The target is an HTH cro/C1-type domain-containing protein.

Target sequence: MNMFNPPHPGEFIKEVFLEPYGISYRTVAAKLKVSPSTFQRLIKQQSNVTPEMALRLSKTLGRSPESWLIMQDNYNLWQAKQNLNIDEVEKLAIPV

Starting binder sequence: MTIPELDAELEKFPDKRDGLIYMIKQMAKKAGVPEEQVFARYGYYLDLPDEQVAIQFEKVREVLHEVMLQ

The predicted pose of the binder on its target:
């Protein structure tokens, strides 16, 4: 029951910018000035948005660079929560 | 609430963003999850231009219909 997971930026780009308009990933990669394979890995959720990519995405597709980075972080945090046994991680005792 | 009743309620919102927020809350209620979890998924659409919000509104409405049928 994970239909409400935070989206990966690649999924968001596909749903908002590619599918509704029939825009190819090659067209967007050209505007971003990255290789088609680099952009395709992002769309397939196989890479993270780096600060450089966030700047490129912001120019080409809009939204702030910070918005792209936060979206990636929210997805990554959710993924980590599914796989990490957080109960085994201990608090640091701070001396008084 | 039935699907026709939901669709009638959605027509009462002059702004599709408000309709989208309503649907997020209905999804949370039907799925038994915190609203924050559903906003984490769909809240990014609220900042889109009007044309794109309208496209995503219809997609989200279809998702909510599916949730209501389960």
């Amino acid at each position: 029951m994970n239909m409400f997971n935070p989206p990966h930026p690649g999924e968001f780009i596909k749903e908002v910018f590619l599918e509704p308009y029939g825009i190819s990933y090659r067209t967007v990669a050209a505007k971003l000035k990255v290789s088609p394979s680099t952009f395709q890995r992002l769309i397939k959720q196989q890479s993270n948005v780096t600060p450089e990519m966030a700047l490129r995405l912001s120019k080409t597709l809009g939204r702030s660079p910070e918005s792209w980075l936060i979206m990636q972080d929210n997805y990554n945090l959710w993924q980590a929560k599914q796989n990490l046994n957080i109960d085994e991680v201990e608090k640091l005792a701070i001396p008084v | 609430m039935t699907i026709p009743e939901l669709d009638a309620e959605l027509e009462k919102f002059p702004d599709k963003r408000d309709g989208l927020i309503y649907m997020i809350k209905q999804m949370a209620k039907k799925a038994g999850v915190p609203e924050e979890q559903v906003f984490a998924r769909y809240g990014y659409y609220l900042d889109l231009p009007d044309e794109q919000v309208a496209i995503q509104f219809e997609k989200v409405r279809e998702v909510l219909h599916e949730v209501m049928l389960q």

Nothing here is measured: every structure and outcome is a computed prediction.

## Round 1: Y42I

What happens when Y42I puts isoleucine in place of a tyrosine in the binder's third helix?

Predicted affinity is far lower. Y42 rests against target F4, whereas isoleucine finds no steady contact, and neighboring binder R41 loses its packing against target F4 and N5 and its salt bridge to E15. Binder M27 newly reaches target M3, but an aromatic ring seems better suited to this spot. The starting design remains the template, the best design so far, on which each replacement is made.

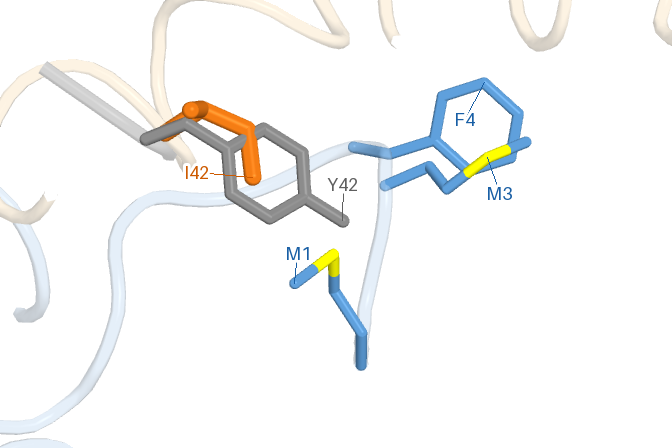
Y42I beside target M3 and F4, with the old side chain in gray, the new one in orange and target residues in blue. Each close-up shows one of several predicted models, with close polar atoms joined by dashes; only those that persist from model to model count as bonds in the text.

## Round 2: Q52E

How does Q52E, which adds a negative charge to helix 4, fare?

It comes out far behind in the prediction. Binder Q52 hydrogen-bonds to target Y21, but the glutamate variant cannot be placed reliably on the target. A charge may be costly so close to an aromatic surface.

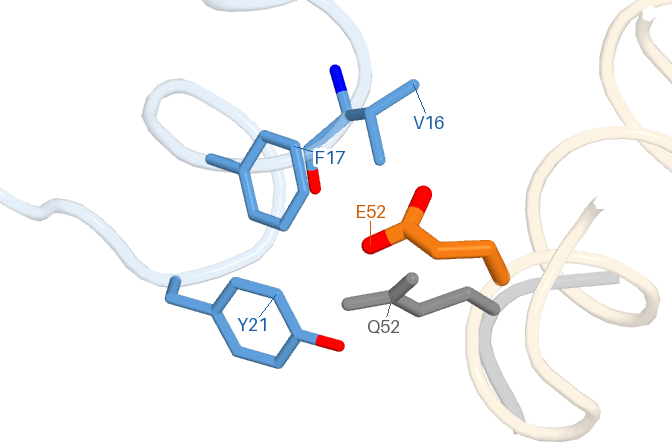
Q52E, overlaid on the template's pose, with target V16, F17 and Y21.

## Round 3: Y44V

Does Y44V, trading a ring in helix 3 for a small branched side chain, change anything?

Predicted affinity is about the same, and the template keeps Y44. The tyrosine lies against target P7, F12 and M71 and hydrogen-bonds to N74. Valine retains only the packing with P7 and F12, which suggests that this nonpolar contact is the part that matters most.

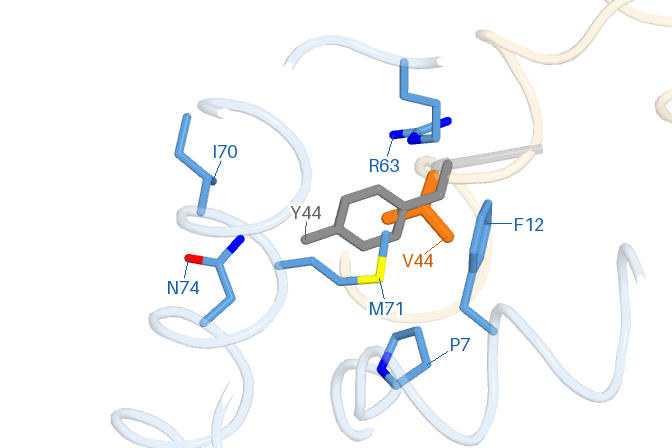
Y44V among target P7, F12, M71 and N74.

## Round 4: A31L

What does the larger side chain of A31L do in helix 2?

The variant finishes level with the template in the prediction and is not kept. Alanine only grazes target F4, while leucine settles against it. However, binder V33 loses contact with F4, and binder R41 with target N5, so gain and loss may cancel.

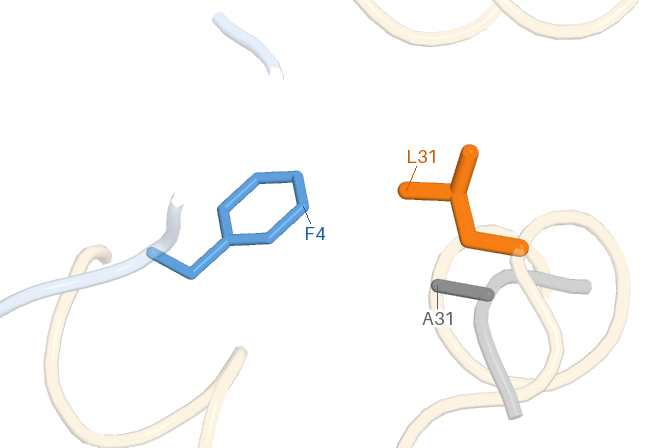
A31L next to target F4.

## Round 5: V38A

What follows from trimming a helix 3 valine with V38A?

The prediction hardly moves, and V38 stays. Alanine touches target F4 just as valine does, so a small side chain appears sufficient here.

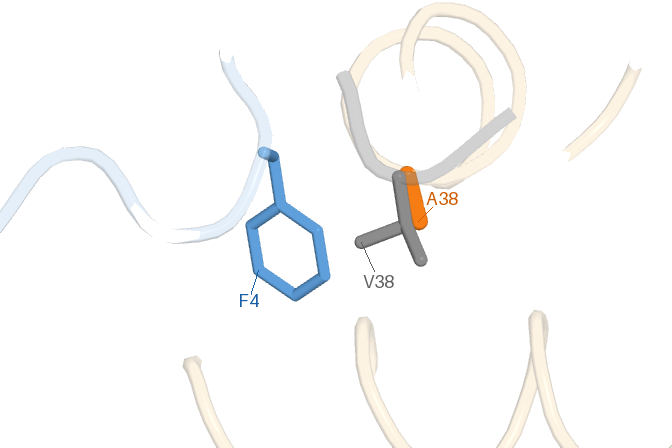
V38A next to target F4.

## Round 6: Y42F

How does the binder respond when Y42F removes a hydroxyl from helix 3?

It comes out ahead in the prediction, and Y42F enters the template. Phenylalanine preserves the packing against target F4 that isoleucine loses, and binder Q37 gains a hydrogen bond to target N2. Taken together, these replacements suggest that the position favors a ring, preferably an entirely nonpolar one.

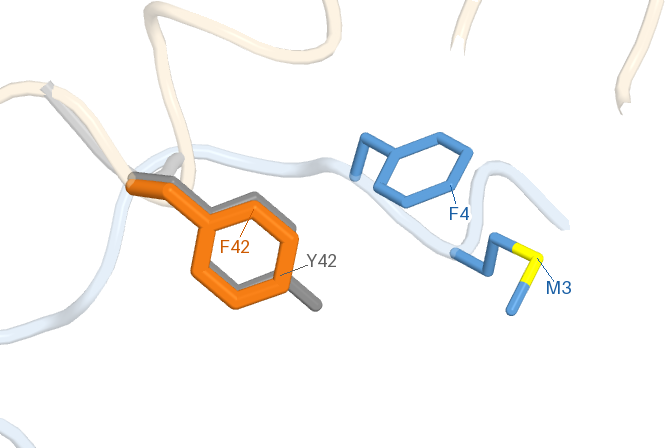
Y42F with target M3 and F4.

## Round 7: Q52Y

Where does Q52Y, placing a large aromatic residue in helix 4, leave the design?

Far behind the template in the prediction. Binder Q52 now only brushes target V16, F17 and Y21. Tyrosine presses against them, while the bond from binder Q37 to target N2 disappears. The contacts do not readily explain so large a drop, though this position may tolerate bulk as poorly as negative charge.

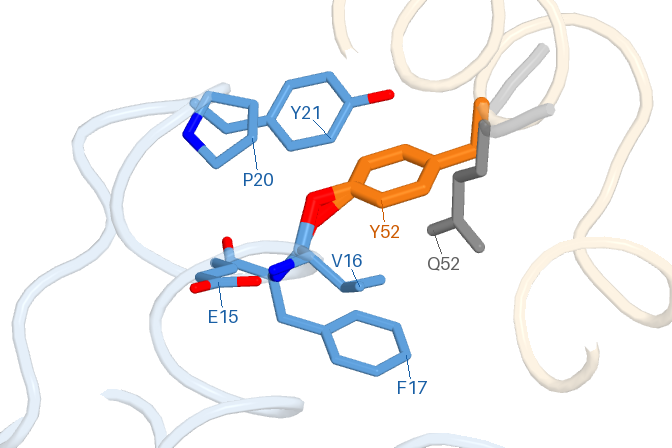
Q52Y near target V16, F17 and Y21.

## Round 8: L48A

What is the effect of L48A in the loop between helices 3 and 4?

Predicted affinity falls sharply. Leucine covers target V16, and with alanine the binder has no dependable docked arrangement. The longer hydrophobic side chain probably anchors this loop to the target.

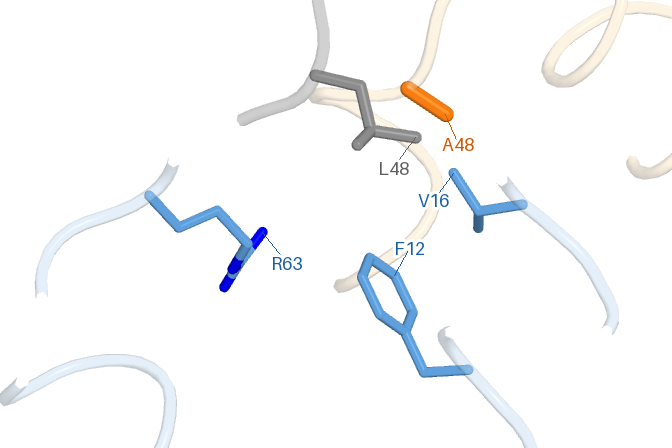
L48A with target F12, V16 and R63.

## Round 9: V38L

Does lengthening a helix 3 side chain with V38L help or hurt?

Predicted affinity is lower. Leucine still meets target F4, and binder Q37 now rests there too, giving up its bond to target N2. But binder F42 loses contact with F4, and binder Y45 with target V16. Since alanine is tolerated at this position, the likely problem is that extra bulk displaces neighbors.

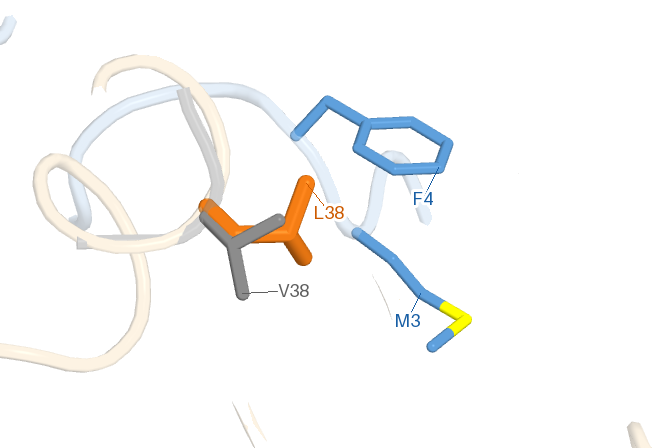
V38L beside target M3 and F4.

## Round 10: Y44D

How does Y44D, introducing a short acidic residue into helix 3, compare with the template?

Its predicted affinity is much lower. Aspartate forms a salt bridge with target R63, where Y44 has a backbone hydrogen bond, and still touches target M71. It gives up target P7, F12 and N74, and binder Q37 loses its bond to target N2. A charge pair apparently cannot substitute for the nonpolar packing that valine retains.

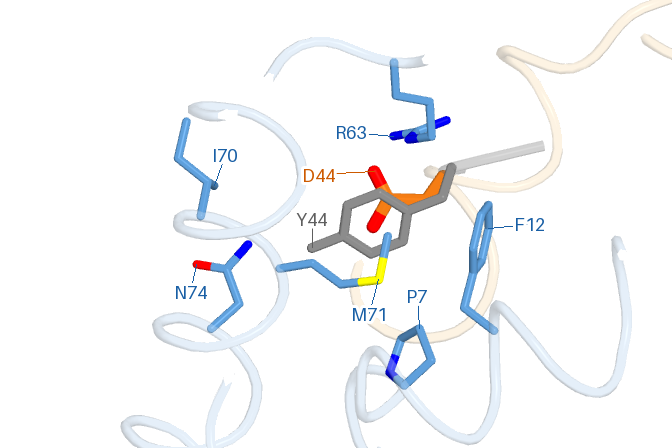
Y44D among target P7, F12, R63, M71 and N74.

## Round 11: Y44S

What about Y44S, a small, uncharged polar residue at the same position?

This variant also comes out far behind in the prediction. Of the tyrosine's partners, serine keeps only target F12. Valine also reaches target P7 and is tolerated in the starting design, so the shortfall is plausibly one of hydrophobic surface.

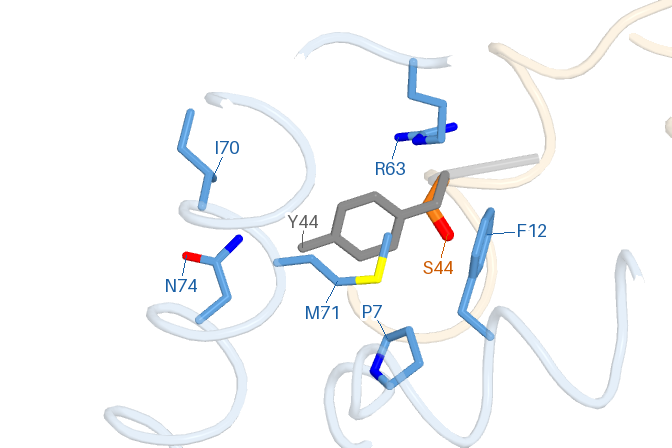
Y44S with target P7, F12, M71 and N74.

## Round 12: D47P

What happens when D47P sets a proline at the end of helix 3?

The design falls behind in the prediction. Binder D47 makes a salt bridge with target R63, which proline scarcely reaches. Losing that pairing is a likely cause, and proline, lacking a backbone amide hydrogen, may also disturb the end of the helix.

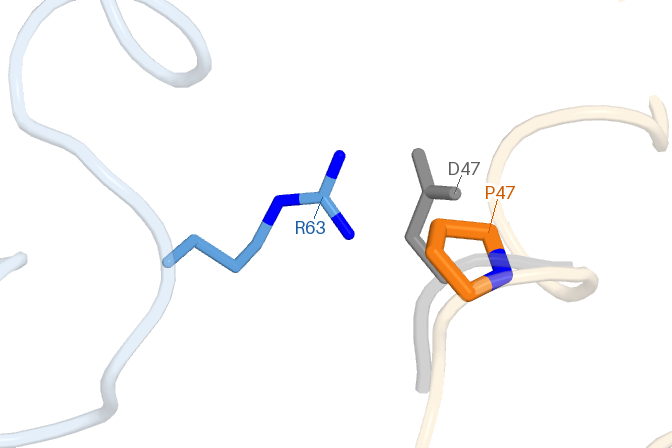
D47P beside target R63.

## Round 13: V38I

Does the single extra carbon of V38I matter in helix 3?

Yes, predicted affinity is lower. Isoleucine maintains valine's contact with target F4, but binder M27 loses its own, and binder Q37 no longer bonds to target N2. As with leucine, the cluster around F4 seems to have little room to spare.

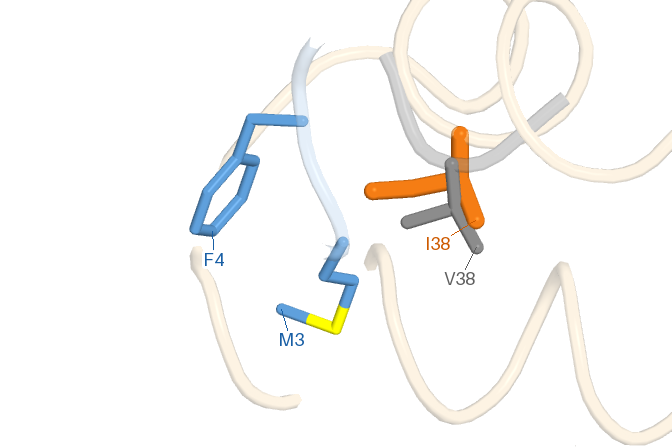
V38I with target M3 and F4.

## Round 14: Y45F

How does Y45F, removing the hydroxyl from another helix 3 tyrosine, turn out?

Predicted affinity is higher, so the template now carries Y42F and Y45F. The ring stays against target F12 and V16, although its hydrogen bond to target E15 is gone. Binder A40 gains contact with target P6, and binder Q37 exchanges its bond to target N2 for packing against F4. The hydroxyl's bond may not repay the cost of taking a polar group out of water.

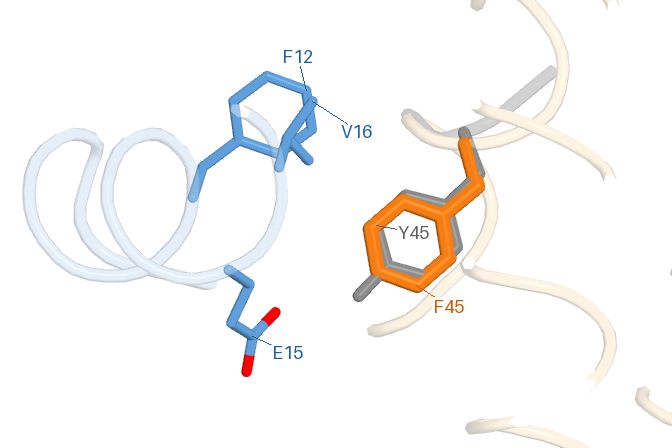
Y45F near target F12, E15 and V16.

## Round 15: I55F

What does an aromatic ring do in helix 4 when introduced by I55F?

It puts the design behind in the prediction. Either side chain rests on target P20, but with phenylalanine, binder K59 loses its hydrogen bond to the backbone of target E15 and its salt bridge to target E19. The ring finds no new partner and may nudge the helix out of position.

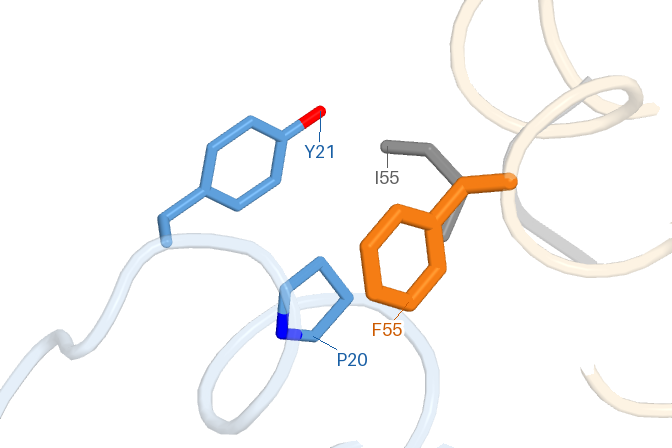
I55F beside target P20 and Y21.

## Round 16: Q56M

What comes of Q56M, which swaps a helix 4 amide for a flexible nonpolar side chain?

The variant comes out ahead in the prediction, and Q56M joins the template. Glutamine hydrogen-bonds to the backbone of target E15, whereas methionine lies against target V16. Binder I55 gains contact with target Y21, and binder K59 trades its bond to the E15 backbone for packing and a salt bridge with that residue. Binder R41 loses contact with target N5. Fuller hydrophobic cover of V16 plausibly helps, as may the neighbors' adjustments.

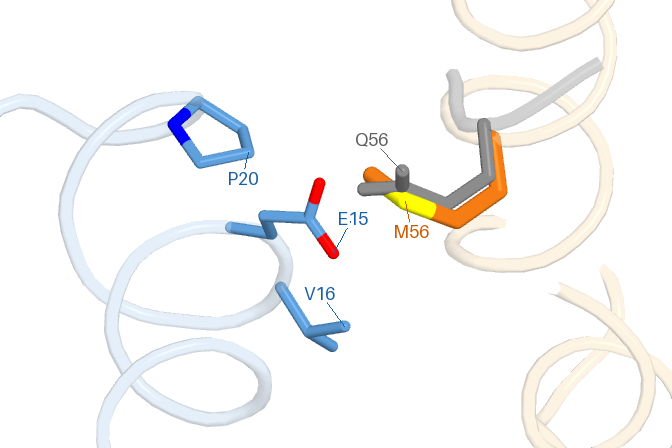
Q56M with target E15, V16 and P20.

## Round 17: E51Y

How does E51Y, exchanging an acidic residue in helix 4 for tyrosine, affect the design?

Predicted affinity is far lower. Binder E51 makes only glancing contact with target Y21, yet the variant has no trustworthy placement on the target. The contacts leave this result unexplained.

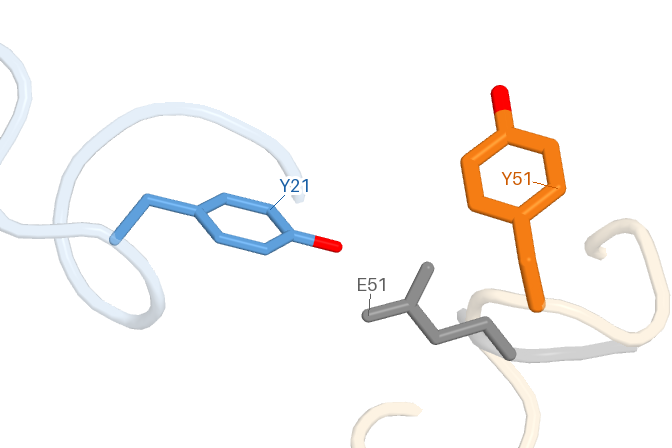
E51Y next to target Y21.

## Round 18: Y44N

Where does Y44N, with a short amide in helix 3, stand against the template?

It comes out far behind in the prediction. Y44 sits against target P7, F12 and M71 and bonds to N74, while the asparagine variant yields no reliable complex. This fits the pattern from aspartate and serine: small polar residues seem unable to cover this hydrophobic patch.

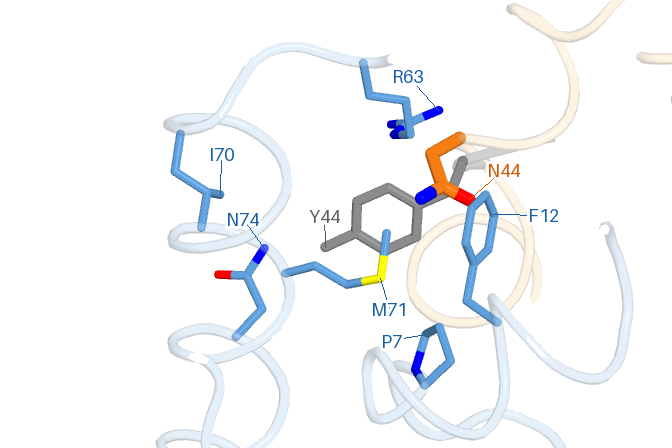
Y44N, overlaid on the template's pose, with target P7, F12, M71 and N74.

## The best design and what the target favors

The best design carries Y42F, Y45F and Q56M. It comes out far ahead of the start in the prediction, and its interface is modelled with confidence.

Final binder sequence: MTIPELDAELEKFPDKRDGLIYMIKQMAKKAGVPEEQVFARFGYFLDLPDEQVAIMFEKVREVLHEVMLQ

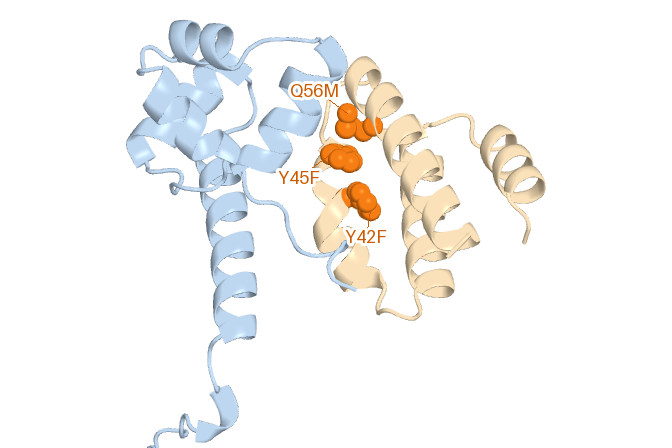
The whole final complex, with the target in pale blue, the binder in pale orange and side chains that differ from the start as orange spheres.

The predictions favor a binder that covers the target's hydrophobic patches with closely fitting nonpolar side chains. Target F4 is surrounded by binder M27, V33, Q37, V38, R41 and F42. Here phenylalanine does best among the residues tried at 42, and position 38 should stay as small as valine or alanine. Target P7 and F12 call for hydrophobic surface at binder position 44, supplied by tyrosine or valine. Around target V16, the favored binder residues are F45, L48 and M56, with I55 covering target P20 and Y21.

Complementary charges accompany this packing in the models: binder R41 pairs with target E11 and E15, and binder K59 with target E15 and E19. Aspartate, able to pair with target R63, is preferred to proline at binder position 47.

On the binder, the predictions argue against small polar residues at 44, isoleucine at 42, a shortened side chain at 48, added bulk at 38 or 55, glutamate or tyrosine at 52, and tyrosine at 51. An added contact does not ensure higher predicted affinity, and at 45 and 56 a nonpolar side chain is favored even at the cost of a hydrogen bond.